Side-chain chemistry at a strand edge of the IS66 accessory protein TnpB

The exposed edge of a β-strand poses a particular chemical problem: its backbone offers hydrogen bonds to almost any partner strand, so recognition must also draw on the surrounding side chains. Here the edge belongs to the IS66 family insertion sequence element accessory protein TnpB from Rhizobiaceae, and the partner is a 71-residue minibinder. All structures are modelled rather than measured, and every effect on binding is a prediction drawn from them.

The target sequence, possibly a single domain, is: MIPSGVKVFLASHPIDFRKGPDSLLSLVRDAGSDPFNGALYVFRAKRADRVKIVWWDGSGVCLYAKRLEKAQFCWPRIGHHRVQLNHAQLLALVDGMDWKRVRSTPVKPPEIVG

The starting binder is: PSEEVKRKLSKLKEGKKYRVEIILYREGKGDYFEIYFIGSKEGAIRQVREWVNRAERKNLKVELKIVELPN

Structure prediction before any mutation:
């Protein structure tokens, strides 16, 4: 289950999706963040049809990966900042919806992730 | 959970580290989900149970691989 109630950070620059859980946590540390703080770190592939989410759950490294068959996730413009999402925005992103249209206080819960 | 999943979980040992790979999908569709976990026996069991239960509620097929890692 993808945790709720934690900070969510979305990288705006694509990464090599051959990287596994340990390598993705290393990217988090190399970018100056604490990979073990329980936050969700979200990555995109170059083609934008794949997402990976890595986090520490207290007992191990977790990675969630999803691929869309005929669609692409809605990503921020590639830039120099990672983007912070609230939980409703994360669920919208993972469901392939336009998370940018989700307010900081959710009007309606997105579909269940998972 | 299937009897195969229960059997795989029963073989896990305390003090060992595991890599868990779970693939969830619908037959005939290209959408799929992959869950990976690296950690303790207790963490591995929790991840497998949580995602398999979710797959059952969503009518998803499950492929499960558990590998014991060197310490």
């Amino acid at each position: 289950m993808i945790p709720s109630g934690v900070k969510v950070f979305l990288a705006s620059h694509p990464i090599d999706f051959r990287k596994g859980p340990d390598s993705l946590l290393s990217l988090v540390r190399d970018a100056g963040s604490d990979p073990f703080n329980g936050a969700l770190y979200v990555f995109r592939a170059k083609r934008a049809d794949r997402v990976k989410i890595v986090w520490w759950d207290g007992s191990g490294v977790c990675l969630y990966a999803k691929r869309l068959e005929k669609a692409q996730f809605c990503w921020p413009r590639i830039g120099h900042h990672r983007v912070q999402l609230n939980h409703a925005q994360l669920l919208a992103l993972v469901d392939g919806m336009d998370w940018k249209r989700v307010r900081s206080t959710p009007v309606k819960p997105p579909e269940i992730v998972g | 959970p299937s009897e195969e999943v229960k059997r795989k979980l029963s073989k896990l040992k305390e003090g060992k580290k595991y890599r868990v790979e779970i693939i969830l999908y619908r037959e005939g569709k290209g959408d799929y989900f992959e869950i990976y976990f690296i950690g303790s026996k207790e963490g591995a069991i929790r991840q497998v149970r949580e995602w398999v239960n979710r797959a059952e509620r969503k009518n998803l097929k499950v492929e499960l691989k558990i590998v014991e890692l060197p310490n």

The binder's second strand pairs with the target strand running from Val61 to Arg67, while its second helix meets target Met1, Asp57, Ser59 and Tyr64. Each candidate is made from, and compared with, the best design so far, called the incumbent.

What happens to predicted binding with Trp51Phe is that it goes down. In the binder's second helix, Trp51 rests against target Met1 and Tyr64. The smaller ring probably covers this patch less well, although the candidate has no reliable bound structure to confirm it.

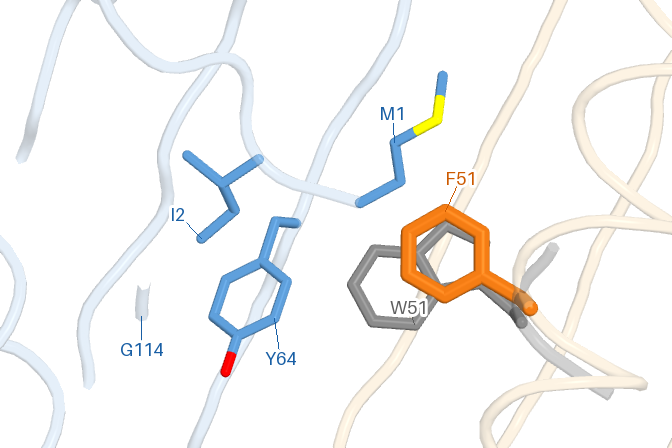
Trp51Phe beside target Met1, Ile2 and Tyr64, with the old side chain gray, the new one orange and target residues blue. In every panel, a dashed line is a polar contact in that particular model; only those that persist from model to model count as bonds in the text.

The verdict on Glu50Phe is poorer predicted binding. Glu50, in the same binder helix, hydrogen-bonds to the backbone of target Met1. Phenylalanine has no polar group to do this, which may explain the loss, but its own placement is uncertain.

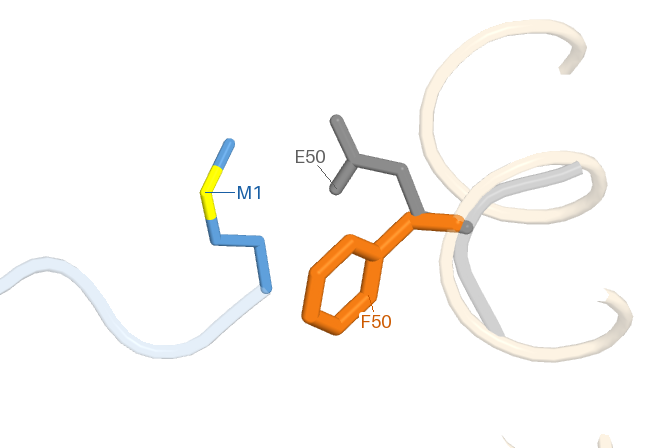
Glu50Phe beside target Met1.

Introducing Asp31Tyr and Ile35Trp into the binder greatly lowers its predicted affinity. Binder loop residue Asp31 hydrogen-bonds to the backbone of target Glu69, while strand residue Ile35 only grazes target Leu63 and Tyr64. Both replacements add bulk, but the candidate cannot be placed with confidence, and neither change can be blamed alone.

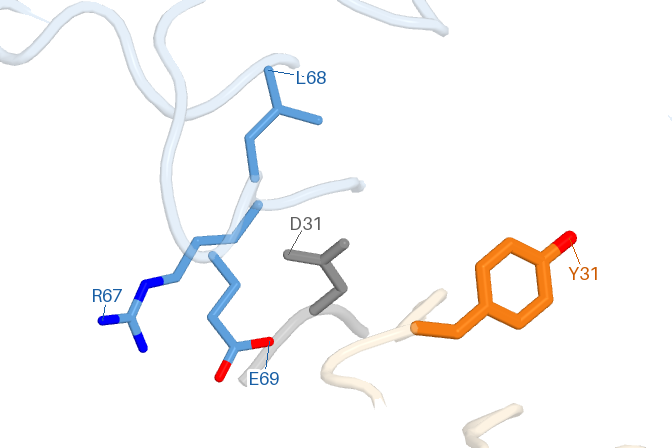
Asp31Tyr beside target Arg67, Leu68 and Glu69.

With Arg46Asn, the binder's modelled hold on the target loosens. From the second helix, Arg46 forms a salt bridge with target Asp57 and a hydrogen bond to target Ser59. The new contacts are unresolved, but a short, neutral asparagine seems ill suited to replace these.

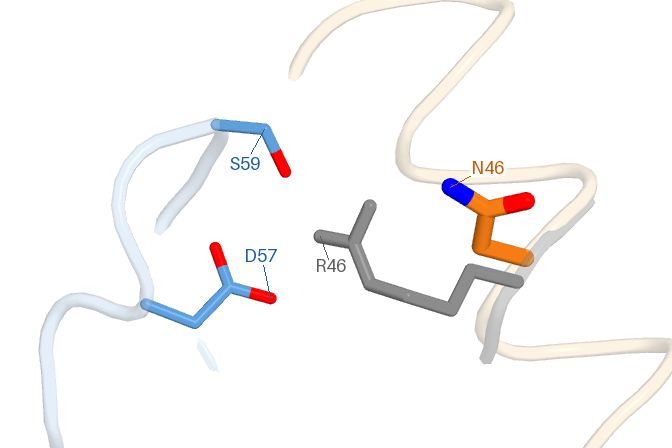
Arg46Asn beside target Asp57 and Ser59.

For Ile38His, predicted binding stays about level. This binder strand position keeps its backbone pairing with target Val61, and exchanges packing against target Pro21 for a hydrogen bond to target Asp22. The polar contact plausibly compensates for the nonpolar one. The incumbent retains isoleucine.

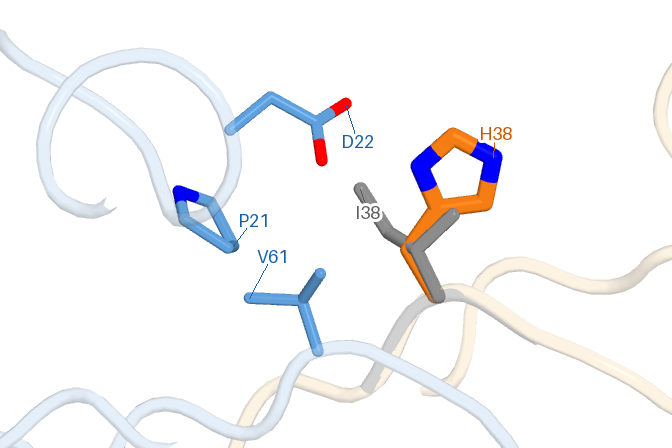
Ile38His beside target Pro21, Asp22 and Val61.

The effect of Tyr36Phe is that predicted binding falls. Binder Tyr36 pairs with the backbone of target Leu63 and also lies against that residue. Only a hydroxyl is removed, and no dependable complex emerges, so the contacts leave this result unexplained.

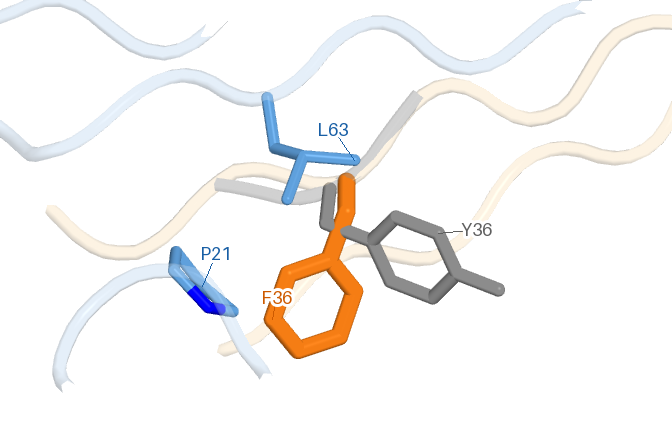
Tyr36Phe beside target Pro21 and Leu63.

The net result of Trp51Glu with Arg54Asp is weaker computed binding. On the binder helix, Trp51 covers target Met1 and Tyr64, and Arg54 brushes that methionine. Carboxylates probably suit this largely nonpolar patch poorly, though the bound arrangement is uncertain and the two effects cannot be separated.

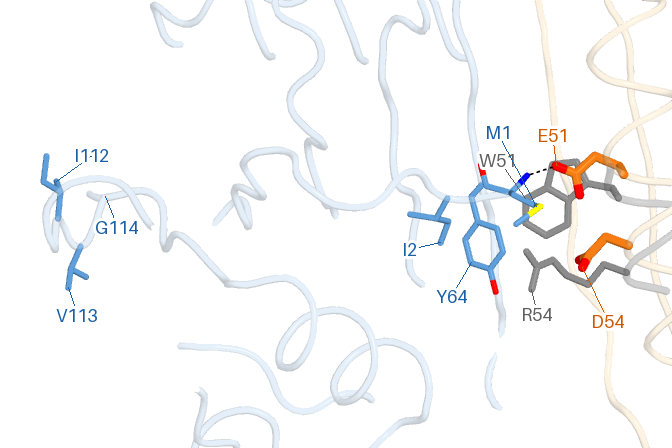
Trp51Glu and Arg54Asp beside target Met1, Ile2, Tyr64 and Ile112 to Gly114.

Introducing Glu34Phe together with Trp51Phe lowers the expected affinity. Binder Glu34 pairs through its backbone with target Ala65, and the candidate yields no trustworthy structure. Since Trp51Phe is already unfavorable alone, this comparison says little about phenylalanine at position 34.

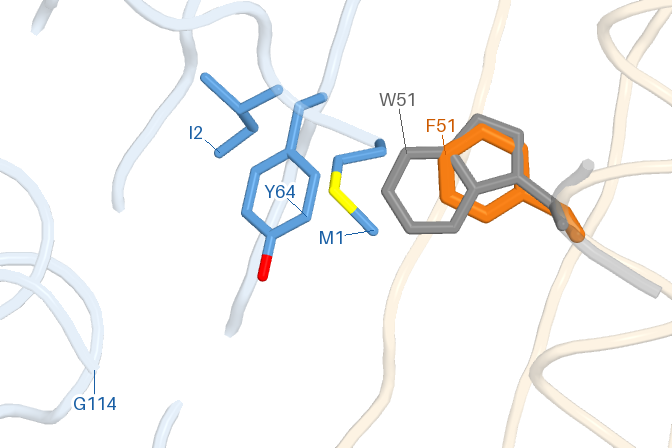
Trp51Phe beside target Met1, Ile2, Tyr64 and Gly114.

With Glu34Leu, the predicted hold on the target slackens. Leucine could in principle keep the binder's backbone bond to target Ala65, so the original contact does not account for the decline, and the new ones cannot be read reliably.

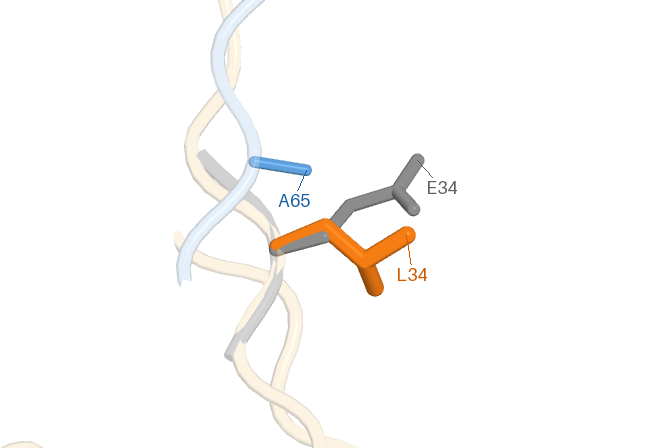
Glu34Leu beside target Ala65.

For Phe37Val, computed binding goes down. The ring of binder strand residue Phe37 lies across target Ser59, Gly60 and Cys62. Such small residues leave a shallow surface that valine is probably too short to span, although the candidate's position on the target remains unsettled.

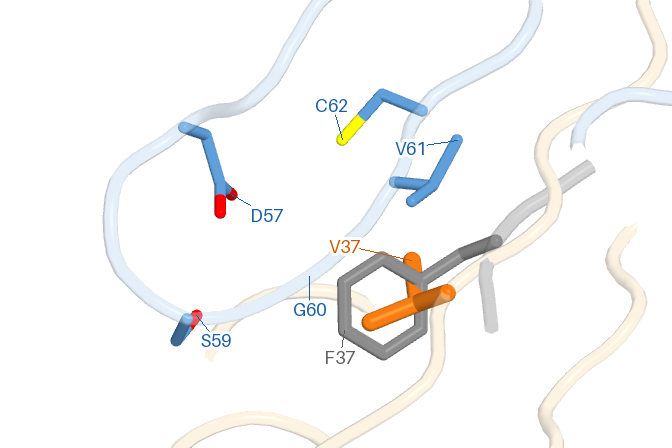
Phe37Val beside target Asp57 and Ser59 to Cys62.

What happens with Lys58Arg is that predicted binding stays much the same. Neither side chain makes a lasting target contact from this position in the binder's second helix, and the positive charge is conserved. The starting design remains the incumbent.

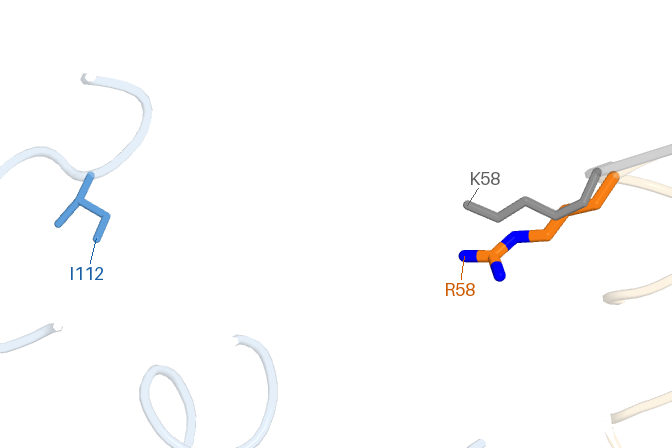
Lys58Arg beside target Ile112.

The outcome of Tyr36Ile is greatly improved predicted binding. Isoleucine keeps both the backbone pairing and the packing with target Leu63, and adds contact with target Pro21. Binder Ile38 also comes to rest against target Val61. A compact, β-branched side chain favors strand geometry and appears to fit this nonpolar site better than either aromatic ring. The change is carried forward.

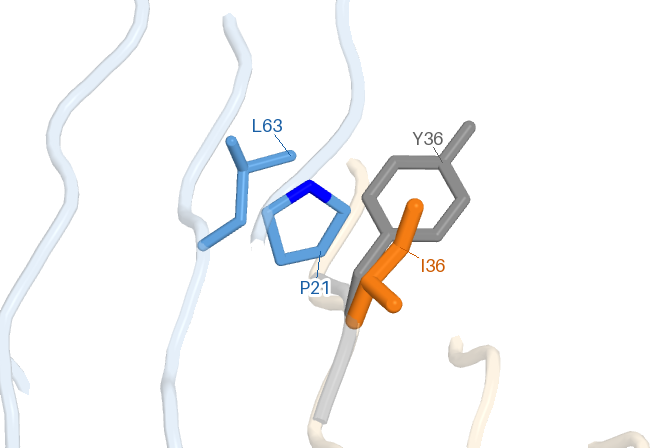
Tyr36Ile beside target Pro21 and Leu63.

Introducing Ile38Ala into the new incumbent sharply lowers its modelled affinity. Binder Ile38 sits against target Pro21 and Val61, and a lone methyl group presumably gives up much of that contact. No convincing bound arrangement is found for the candidate.

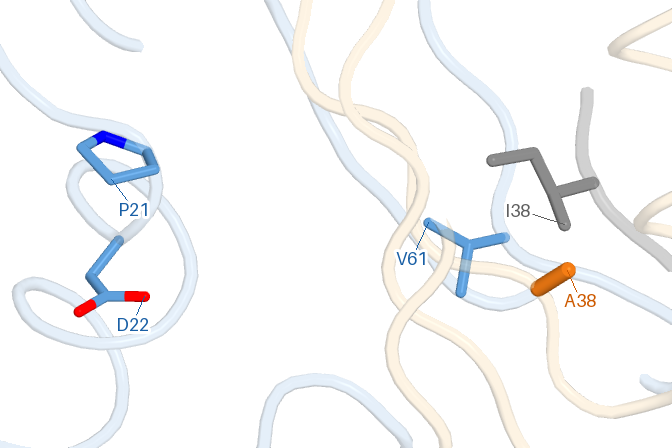
Ile38Ala beside target Pro21, Asp22 and Val61.

With Ile38Glu, the binder's predicted hold loosens greatly. Backbone pairing with target Val61 survives, but the nonpolar packing is lost and the new carboxylate lies near target Asp22. Repulsion probably compounds the loss, whereas histidine could hydrogen-bond to that aspartate. Added packing of binder Tyr32 against target Arg67 does not make up the difference.

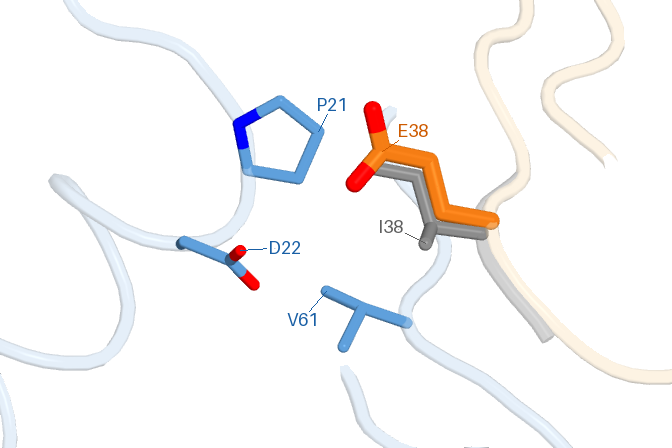
Ile38Glu beside target Pro21, Asp22 and Val61.

For Glu34Pro combined with Ser40Thr, expected binding drops steeply. Binder Glu34 and loop residue Ser40 make backbone hydrogen bonds with target Ala65 and Ser59, respectively. Proline lacks an amide hydrogen and may disrupt strand pairing, but the complex is poorly defined and threonine may share the blame.

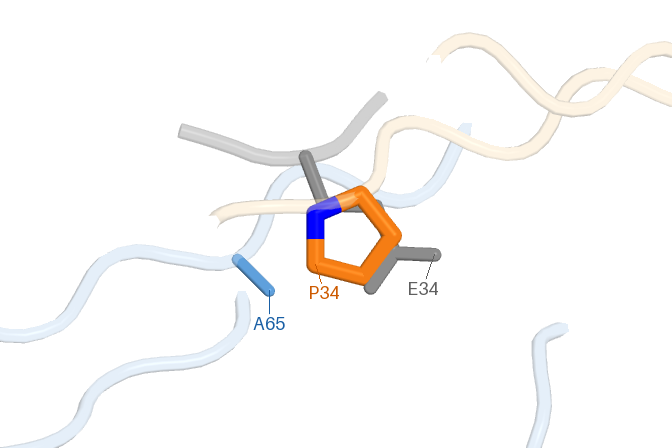
Glu34Pro beside target Ala65.

The verdict on Ile23Leu with Lys29Ser is improved predicted binding. Position 23, in the binder's first strand, has no persistent target contact before or after, and loop position 29 only skims target Glu69 in both forms. Binder Tyr32 gains packing against target Arg67, suggesting an indirect effect, but the contacts do not show which change is responsible. Both enter the incumbent.

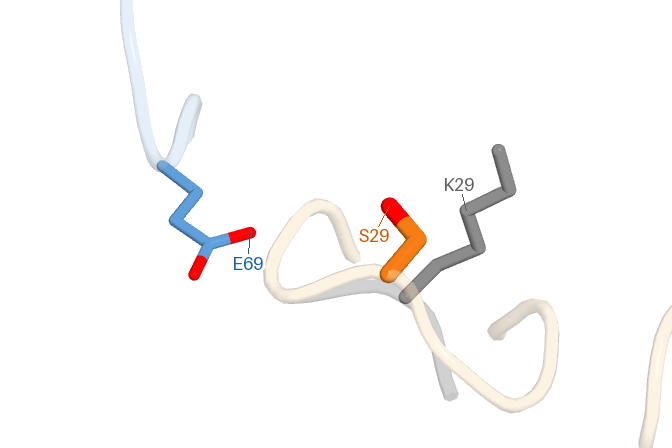
Lys29Ser beside target Glu69.

Introducing Asp31His reduces the computed affinity. Binder Asp31 nestles against target Leu68 and hydrogen-bonds to the backbone of target Glu69, despite the nearby like charge. Histidine holds no stable contact, and binder Tyr32 loses its backbone pairing with target Arg67. Aspartate therefore seems to secure this end of the strand.

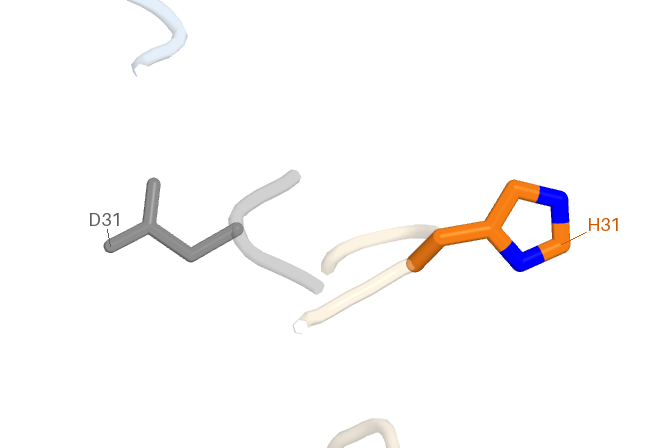
Asp31His, with the previous binder superimposed on the new pose.

With Phe37Ile, the modelled hold on the target becomes far weaker. Isoleucine reaches only target Cys62, leaving target Ser59 and Gly60 uncovered. Binder Ser40 loses its backbone bond with target Ser59, although binder Gln47 gains contact with target Cys62. Taken with the valine result, this suggests a need for the ring's breadth.

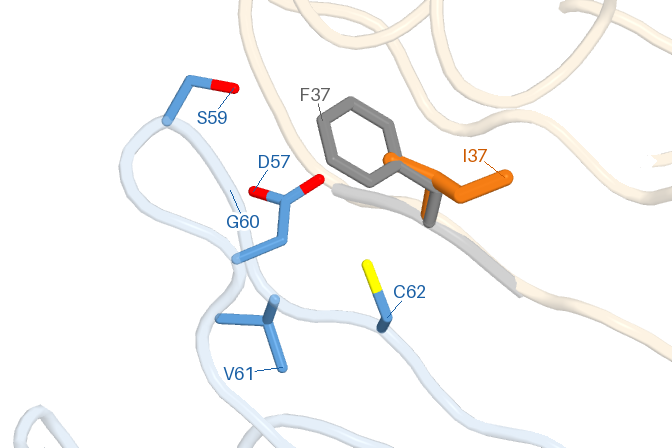
Phe37Ile beside target Asp57 and Ser59 to Cys62.

For Phe33Glu, predicted binding goes up. At this binder strand position, glutamate lies against target Tyr64 and Lys66 as phenylalanine does, and adds a hydrogen bond to the tyrosine. That bond, perhaps helped by the lysine's positive charge, apparently outweighs the loss of packing between binder Ile36 and target Leu63. The change is kept.

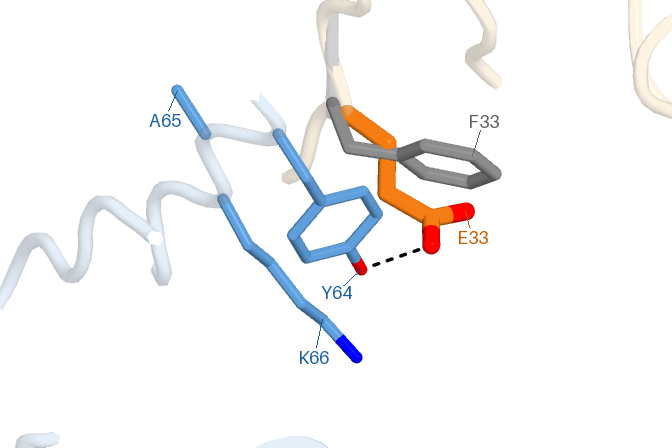
Phe33Glu beside target Tyr64, Ala65 and Lys66.

The best design overall carries Ile23Leu, Lys29Ser, Phe33Glu and Tyr36Ile. Its interface is modelled with confidence, and it is predicted to bind far better than the starting design.

Its sequence is: PSEEVKRKLSKLKEGKKYRVEILLYREGSGDYEEIIFIGSKEGAIRQVREWVNRAERKNLKVELKIVELPN

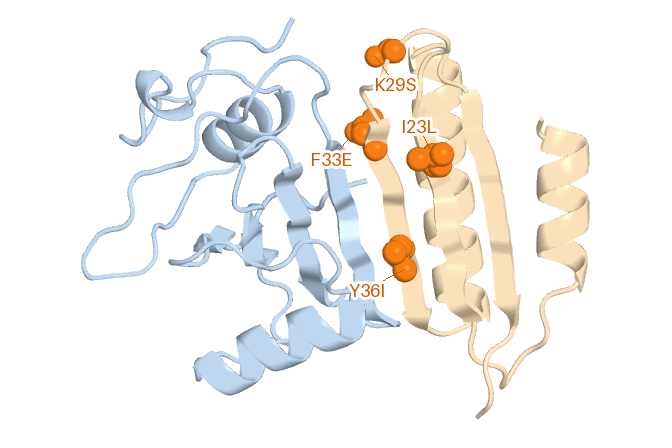
The whole final complex, with the target pale blue, the binder pale orange and side chains that differ from the start as orange spheres.

The predictions favor a binder whose strand pairs with target Val61, Leu63, Ala65 and Arg67, with each side chain matched to its surroundings. Near target Pro21, they favor isoleucine at binder positions 36 and 38, with histidine tolerated at 38 in the starting design. They prefer a broad phenylalanine ring at binder position 37, over target Ser59, Gly60 and Cys62. Polar groups suit the other end of the binder strand, with Glu33 bonding to target Tyr64 and Asp31 to the backbone of target Glu69. On the binder helix, they favor keeping Arg46 opposite target Asp57, Glu50 at the backbone of target Met1, and Trp51 across target Met1, Ile2 and Tyr64.

The predictions argue against aromatic rings at binder position 36, branched aliphatic side chains at 37, very small or acidic ones at 38, and rings in place of Asp31. Binder Glu34 also appears best retained, although its contacts do not explain why.